The most distinctive residue of this site is a lone arginine on the target, the only basic side chain in a patch otherwise rich in aspartate and glutamate. The target was a TusA family sulfurtransferase protein from Synechococcaceae, and the binder was a nanobody. All structures and outcomes here were computed, not measured: they are predictions of binding, drawn from a model's own judgment of the interface.

Target sequence: MNAAVPAASGGGDQTPEEAPEQIAIAACLDLVGTPCPLNFIRTRLALERIPDGAWLQVDLDPGEPLTMVSQGIAADGHGLRQAARNDGSVRLWIRRHGA

Starting nanobody sequence: DVQLQESGGGLVQAGGSLRLSCAASGSLSSFWLTGWWRQAPGKEREFVARINDKGIIILADSVKGRFTISIDSAENTLALQMNRLKPEDTAVYYCFAKGDSKYWGQGTQVTVSS

Structure prediction before any mutation:
Amino acid sequence: MNAAVPAASGGGDQTPEEAPEQIAIAACLDLVGTPCPLNFIRTRLALERIPDGAWLQVDLDPGEPLTMVSQGIAADGHGLRQAARNDGSVRLWIRRHGA
Amino acid sequence: DVQLQESGGGLVQAGGSLRLSCAASGSLSSFWLTGWWRQAPGKEREFVARINDKGIIILADSVKGRFTISIDSAENTLALQMNRLKPEDTAVYYCFAKGDSKYWGQGTQVTVSS
């Protein structure tokens, strides 16, 4: 079950979820492997460089990296959608101040 | 700049084993993430295995229980132990290392005959 942007073909799941379609991604960050808290710091810096309402794509590790980034993004008032990837990473789409 | 070189590929019968090695010109311990991807003819490159600097391992579902990834700090090499090989494992195997930048090796051919 992949993200909507690349190939939301997937084996999705039970409830229909509206994946982001035709969303203009303003920036992409590859943070797979990047340690905490650097992954969150870099995510916040990238969000500051895109317009309000725009989307940032971030790939990162599950577990503590996902939890820390997700909690910090929510606390800053940003919207968040996510999908698992086939390499065990998680792809996030973060909408600046669009919670 | 870091150079990565794979070795250990070759021809093996189904059910057999191979051990791939990836040597790096710089210290592998300086990277946050290292791993293996593979590409069969006519297909896109696919994830095989990765290990981070804390030793957390992720394997593709298709290789779980058969492949093991490890780092030998003394030899400064990343290894992929491949057991119970299947014809479907036939591919060029690439190692990678990732920190602020990502580096790929040139690849080593693995051919599994039925």

Residues were numbered sequentially along each chain, not by an antibody scheme. The lone arginine was Arg42 of the target, and its acidic neighbors included Asp30, Asp61, Glu64 and Asp87. Beside them lay a small, mostly nonpolar loop, Val32 to Pro35, and Leu38.

In the starting model, the nanobody met the acids with bases. Arg50 formed a salt bridge with the target's Asp61 and hydrogen-bonded to the backbone of Asp87, while Lys98 and Lys102 both paired with Asp30. Asp100 of the nanobody paired with Arg42. Trp32 and Leu33 covered the nonpolar loop, Phe47 lay against Asp87, and Ile58 rested on Gly88. Each variant below was built on the best design so far, called the incumbent.

## Variant 1: positions 98 and 100

The changes were arginine in place of Lys98 and asparagine in place of Asp100, both in CDR3. The complex between the target and this variant was predicted to bind about as tightly as the incumbent, which stayed as it was. Arg98 kept the salt bridge with the target's Asp30 and the hydrogen bonds to the backbone of Asp30 and Val32, though it also sat near the like charge of Arg42. Asn100 replaced the salt bridge to Arg42 with a hydrogen bond. Plausibly, the conserved charge at 98 and the remaining polar contact at 100 kept the balance even.

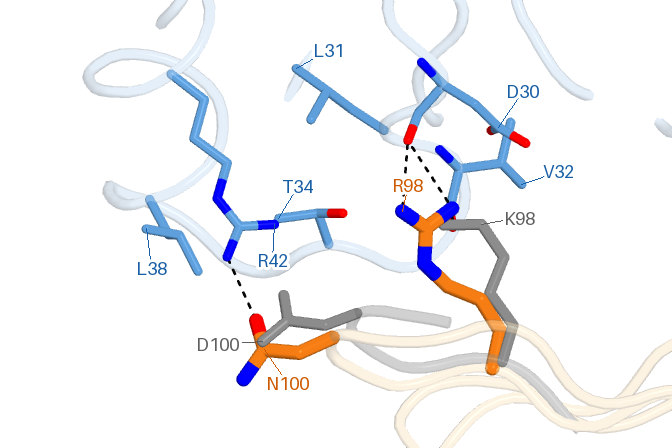
Arginine in place of Lys98 and asparagine in place of Asp100, with the old side chains in gray, the new ones in orange, and target residues Asp30, Leu31, Val32, Thr34, Leu38 and Arg42 in blue. Dashes in these pictures mark polar contacts in a single prediction; the text follows the consensus of the predictions, so the two can differ.

## Variant 2: positions 52 and 53

The changes were isoleucine in place of Asn52 and serine in place of Asp53, neighbors in CDR2. When they were modeled together, the complex with the target was predicted to be stabilized, by a plain margin, and both were carried forward. Neither original residue had a steady contact with the target. Ile52 now packed against the target's Asp61, and Ser53 came just within reach of Pro35. Nearby, Lys54 gained a salt bridge with Glu64, and Arg50 gained contacts with Val32 and the backbone of Gly88, while Trp32 gave up Gly33. Removing a negative charge from this acidic neighborhood may have helped, but the pair was not separated here.

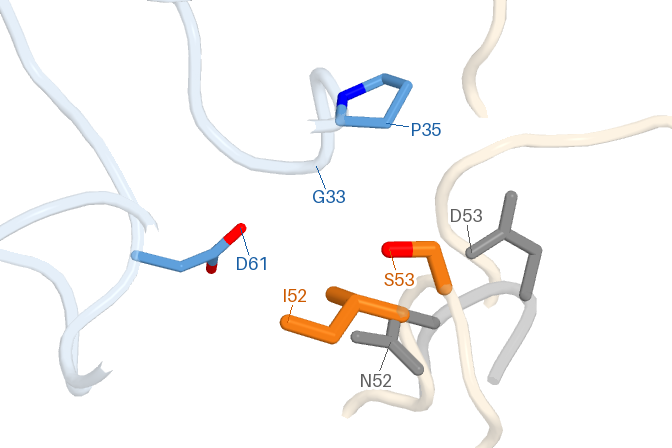
Isoleucine in place of Asn52 and serine in place of Asp53, shown with target residues Gly33, Pro35 and Asp61.

## Variant 3: positions 30 and 52

The changes were aspartate in place of Ser30, in CDR1, and asparagine in place of Ile52, returning position 52 to its starting residue while Ser53 remained. Scored against the incumbent, the variant was predicted to be detrimental, by a plain margin, and was set aside. Asn52 lost the packing on the target's Asp61, and residue 30 had no steady contact either before or after. The pose also shifted: Arg50 lost Val32 and the backbone of Gly88, and Ile58 lost Asp61. The smaller, polar asparagine probably packed less well than isoleucine, but Asp30 on the nanobody could have contributed too.

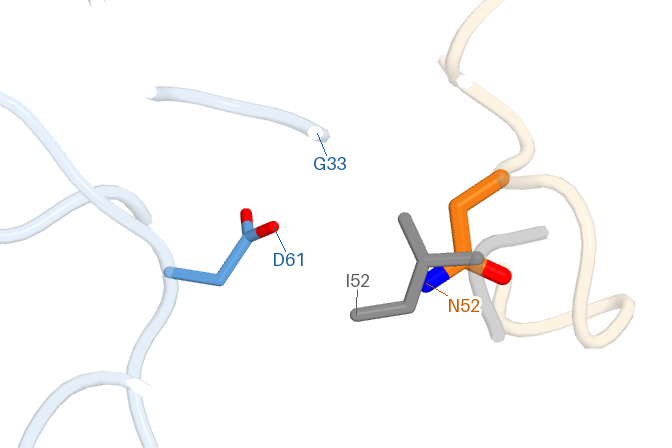
Asparagine in place of Ile52, shown with target residues Gly33 and Asp61.

## Variant 4: position 50

The single change was glutamine in place of Arg50, in CDR2. The complex between the target and this variant was predicted to bind far less tightly than the incumbent, so Arg50 stayed. In the incumbent, that arginine packed on the target's Val32, formed a salt bridge with Asp61, and hydrogen-bonded to the backbone of Asp87 and Gly88. The variant's own pose was too uncertain to say which contacts survived. Still, glutamine carries no charge and cannot form a salt bridge with Asp61, which likely accounts for part of the loss.

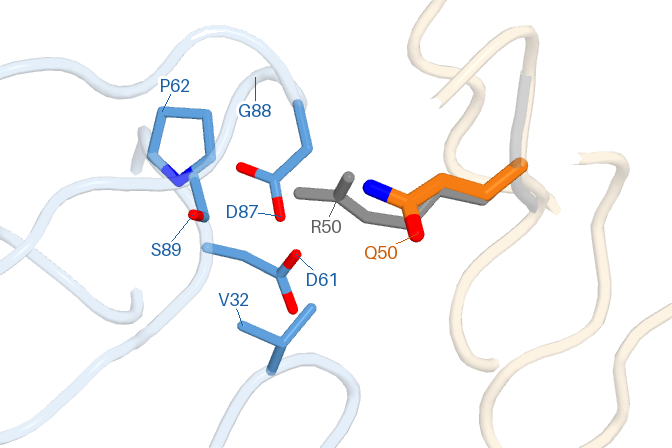
Glutamine in place of Arg50, with the variant laid onto the earlier design's pose and target residues Val32, Asp61, Pro62, Asp87, Gly88 and Ser89 drawn.

## Variant 5: positions 52 and 58

The changes were threonine in place of Ile52 and phenylalanine in place of Ile58, both in CDR2. When they were modeled together, the complex with the target was predicted to be strongly destabilized, and neither was kept. Thr52 made only slight contact with the target's Asp61, where Ile52 had packed. Phe58 kept Pro62 but traded Asp61 for Gly88. Arg50 lost its hydrogen bond to the backbone of Gly88, and Trp32 regained Gly33. One reading is that threonine offered too little nonpolar surface and phenylalanine too much bulk, but the two effects cannot be separated.

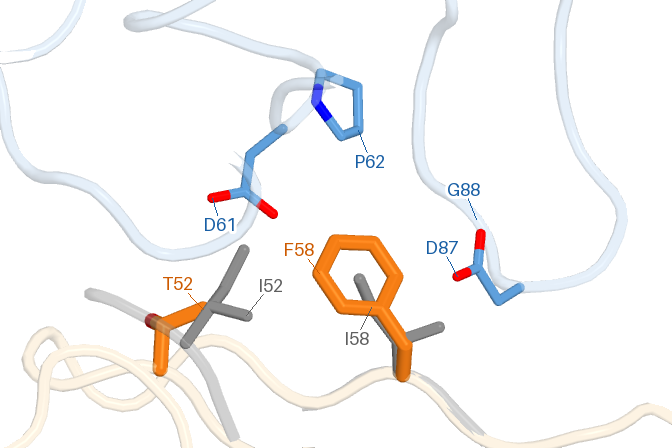
Threonine in place of Ile52 and phenylalanine in place of Ile58, with the old binder laid onto the new pose and target residues Asp61, Pro62, Asp87 and Gly88 drawn.

## Variant 6: positions 52 and 58 again

The changes were leucine in place of Ile52 and leucine in place of Ile58. Scored together, they were predicted to be severely detrimental, and the incumbent stood. Its Ile52 packed on the target's Asp61, and its Ile58 on Asp61 and Pro62. No reliable pose came back for the variant, so the fate of those contacts is unknown. Leucine is as greasy as isoleucine but differently branched, so shape may have mattered more than hydrophobicity.

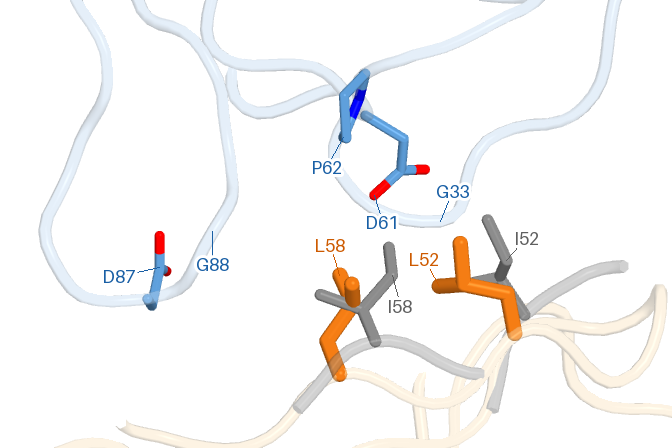
Leucine in place of both Ile52 and Ile58, shown with target residues Gly33, Asp61, Pro62, Asp87 and Gly88.

## Variant 7: position 100

The single change was glutamate in place of Asp100, in CDR3. The complex between the target and this variant was predicted to bind more tightly than the incumbent, by a plain margin, and Glu100 was carried forward. In the incumbent's pose, Asp100 had only grazed the target's Arg42; Glu100 formed a salt bridge with it. Both residues are acidic, so the likely advantage was glutamate's slightly longer side chain.

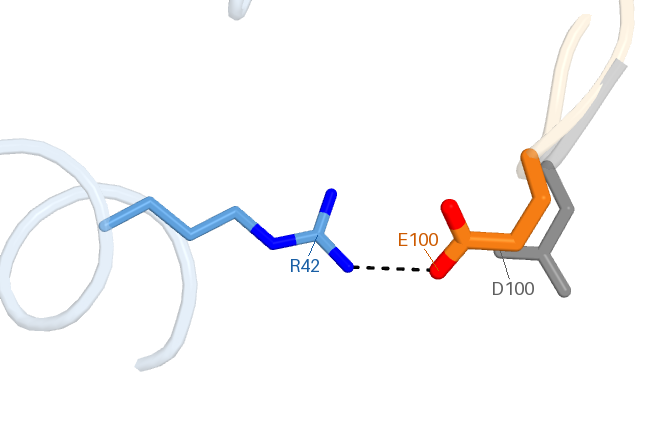
Glutamate in place of Asp100, shown with target residue Arg42.

## Variant 8: positions 58 and 98

The changes were leucine in place of Ile58 and valine in place of Lys98. When they were modeled together, the complex with the target was predicted to be strongly destabilized, and both were dropped. Ile58 had packed on the target's Asp61 and Pro62, while Lys98 had paired with Asp30 and hydrogen-bonded to the backbone of Val32. The variant's pose was not dependable. Valine, being uncharged, could not replace the salt bridge to Asp30, but the share owed to Leu58 remains unknown.

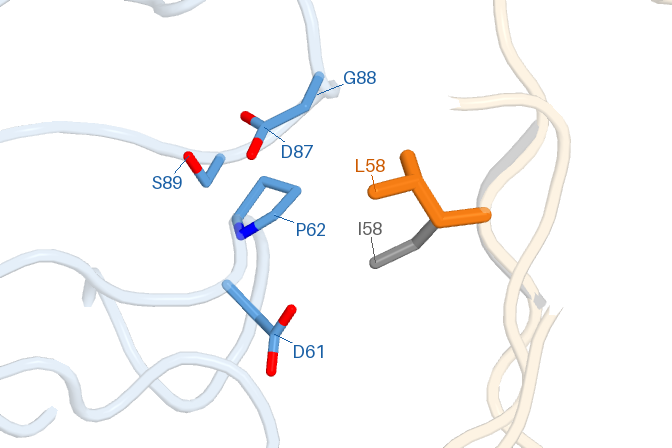
Leucine in place of Ile58, with the variant laid onto the earlier design's pose and target residues Asp61, Pro62, Asp87, Gly88 and Ser89 drawn.

## Variant 9: position 52

The single change was lysine in place of Ile52. Scored against the incumbent, it was predicted to be severely detrimental, and Ile52 stayed. This is instructive, because Lys52 kept the packing on the target's Asp61 and added a salt bridge to it. Elsewhere, however, Lys54 lost its salt bridge with Glu64, and Ile58 lost Pro62. A further positive charge so close to Arg50 and Lys54 may have disturbed the arrangement, costing more than the new pairing returned.

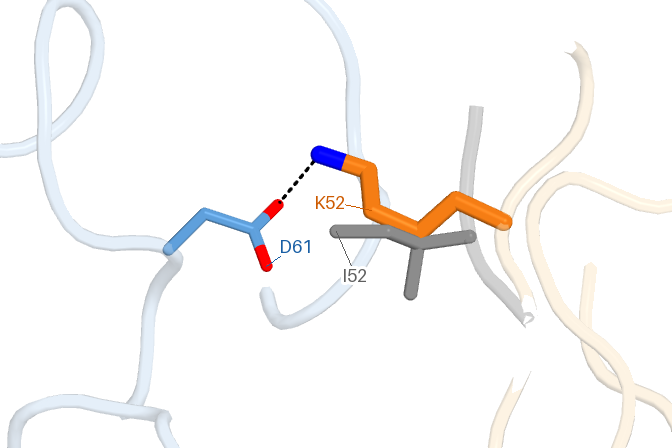
Lysine in place of Ile52, with the old binder laid onto the new pose and target residue Asp61 drawn.

## Variant 10: positions 33 and 100

The changes were isoleucine in place of Leu33, in CDR1, and aspartate in place of Glu100. The complex between the target and this variant was predicted to bind far less tightly than the incumbent, which was retained. Leu33 had packed on the target's Val32 and Gly33, and Glu100 had paired with Arg42; the new pose was too uncertain to compare. Restoring Asp100 alone would recreate the previous incumbent, which trailed by a smaller margin. That suggests Ile33 did harm too, perhaps through its different shape.

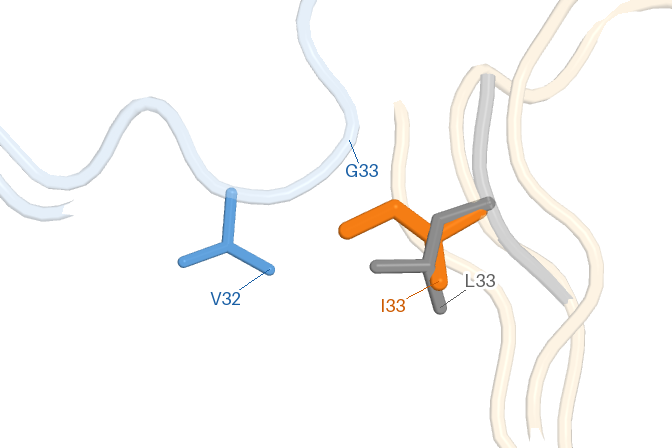
Isoleucine in place of Leu33, with the variant laid onto the earlier design's pose and target residues Val32 and Gly33 drawn.

## Variant 11: positions 32 and 100

The changes were phenylalanine in place of Trp32, in CDR1, and asparagine in place of Glu100. When they were modeled together, the complex with the target was predicted to be strongly destabilized, and the incumbent was unchanged. Phe32 still packed on the target's Thr34 and Pro35 and gained Gly33, but it lost Leu38. Asn100 had no steady contact, so the salt bridge to Arg42 was gone. Both the smaller aromatic ring and the missing charge are plausible causes, and nothing here divides the blame.

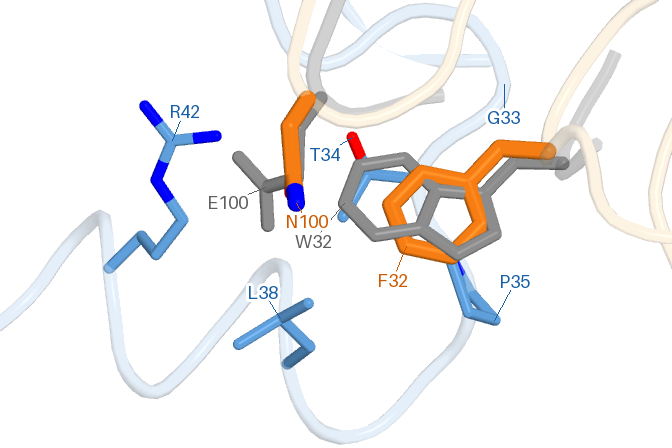
Phenylalanine in place of Trp32 and asparagine in place of Glu100, shown with target residues Gly33, Thr34, Pro35, Leu38 and Arg42.

## Variant 12: positions 33 and 53

The changes were threonine in place of Leu33 and asparagine in place of Ser53. Scored together, they were predicted to be severely detrimental, and neither was adopted. Thr33 kept the target's Gly33 but lost Val32, while Asn53 lost the slight touch on Pro35. Threonine's smaller, more polar side chain probably suited the nonpolar Val32 less well, though Asn53 may have added to the loss.

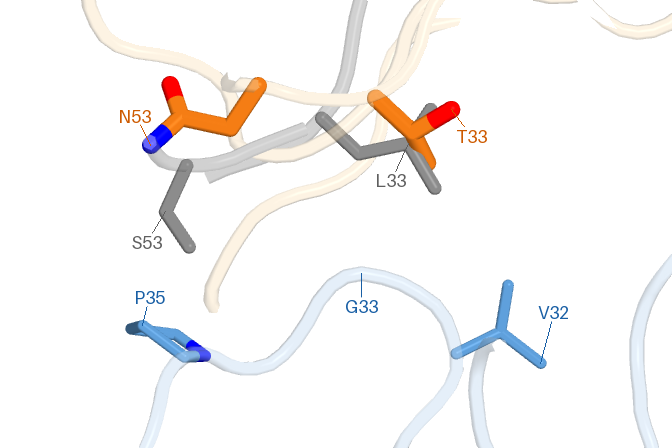
Threonine in place of Leu33 and asparagine in place of Ser53, shown with target residues Val32, Gly33 and Pro35.

## Variant 13: positions 98 and 102

The changes were arginine in place of Lys98 and tyrosine in place of Lys102, both in CDR3. The complex between the target and this variant was predicted to bind far less tightly than the incumbent, so both lysines stayed. Each had formed a salt bridge with the target's Asp30, and Lys98 had also hydrogen-bonded to the backbone of Val32. No trustworthy pose emerged. Since Arg98 had been tolerated alongside Asn100 in the starting design, the loss of positive charge at 102 is a reasonable suspect, but not a proven one.

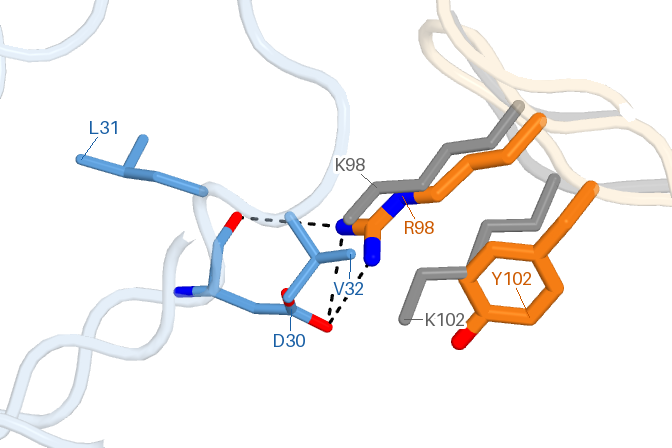
Arginine in place of Lys98 and tyrosine in place of Lys102, shown with target residues Asp30, Leu31 and Val32.

## Variant 14: positions 34 and 99

The changes were valine in place of Thr34, in CDR1, and aspartate in place of Gly99, in CDR3. When they were modeled together, the complex with the target was predicted to be stabilized, by a plain margin, and both were carried forward. Neither position had a steady contact with the target before or after, and no other contact was seen to change. The contacts therefore do not explain the gain, nor show which change produced it.

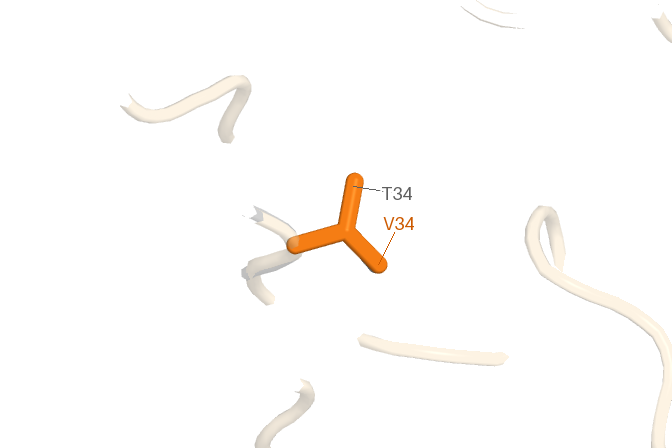
Valine in place of Thr34, with no target residue close enough to be drawn.

## Variant 15: position 58

The single change was lysine in place of Ile58. Scored against the incumbent, it was predicted to be severely detrimental, and Ile58 stayed. Lys58 gave up the target's Asp61 and Pro62 and packed on Gly88 instead. Around it, Arg50 lost Val32 and the backbone of Asp87, and Ile52 lost Asp61, while Lys98 gained a hydrogen bond to the backbone of Asp30. A charged side chain was probably a poor substitute for a nonpolar one here, despite the acids nearby.

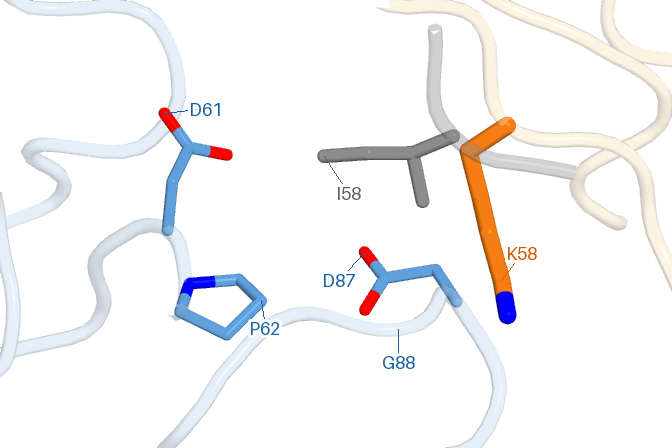
Lysine in place of Ile58, shown with target residues Asp61, Pro62, Asp87 and Gly88.

## Variant 16: position 52

The single change was leucine in place of Ile52. The complex between the target and this variant was predicted to bind less tightly than the incumbent, by a plain margin, and Ile52 was kept. Leu52 still packed on the target's Asp61, and Trp32 even gained Gly33. The listed contacts do not account for the loss; a subtler difference in side-chain shape is possible.

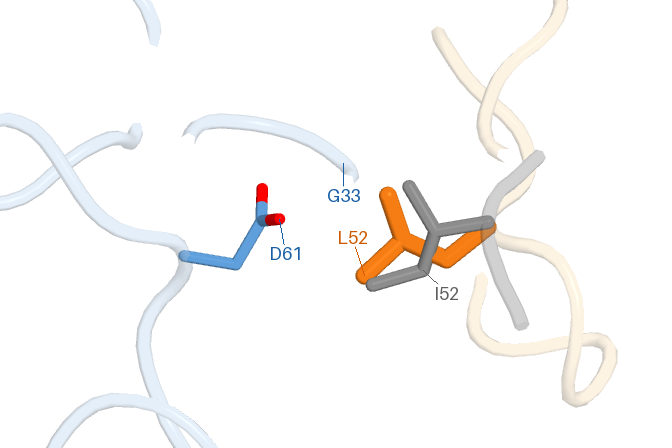
Leucine in place of Ile52, shown with target residues Gly33 and Asp61.

## The design that emerged

The best design overall was the incumbent formed at variant 14, carrying Val34, Ile52, Ser53, Asp99 and Glu100. It was predicted to bind far more tightly than the starting nanobody, with moderate confidence in the modeled interface.

Final nanobody sequence: DVQLQESGGGLVQAGGSLRLSCAASGSLSSFWLVGWWRQAPGKEREFVARIISKGIIILADSVKGRFTISIDSAENTLALQMNRLKPEDTAVYYCFAKDESKYWGQGTQVTVSS

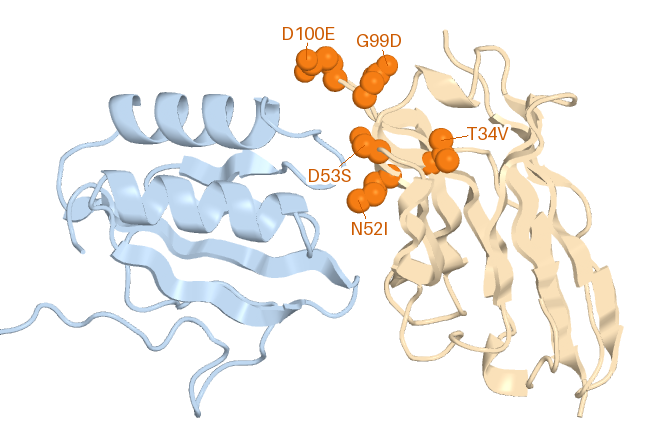
The whole final complex, with the target in pale blue, the binder in pale orange, and the side chains that differ from the start as orange spheres.

## What this target wants from a binder

The predictions favor positive charge facing the target's acids. Arg50, reaching Asp61 and the backbone of Asp87, had the clearest support, since its loss was tested alone. Lys98 and Lys102 both paired with Asp30, but their replacements were always tested in company, so their separate worth is less certain. Lys54, paired with Glu64, was never changed.

Arg42 calls for the opposite charge. Glutamate at 100 was predicted to be better than aspartate in a direct comparison. Asparagine was tolerated there in the starting design, but only alongside another change.

Between the charges, the predictions favor well-fitted nonpolar side chains. Isoleucine at 52 outranked leucine and lysine in single changes, and isoleucine at 58 outranked lysine. Losses with asparagine or threonine at 52, and with phenylalanine or leucine at 58, pointed the same way but came in pairs. Trp32 and Leu33, against the loop from Val32 to Pro35 and Leu38, also seem best kept, again on paired evidence.

What to avoid is adding positive charge at 52 or 58 merely because acids are near: a new salt bridge did not rescue Lys52. Finally, Val34 and Asp99 are worth keeping together as a predicted gain whose cause remains unknown.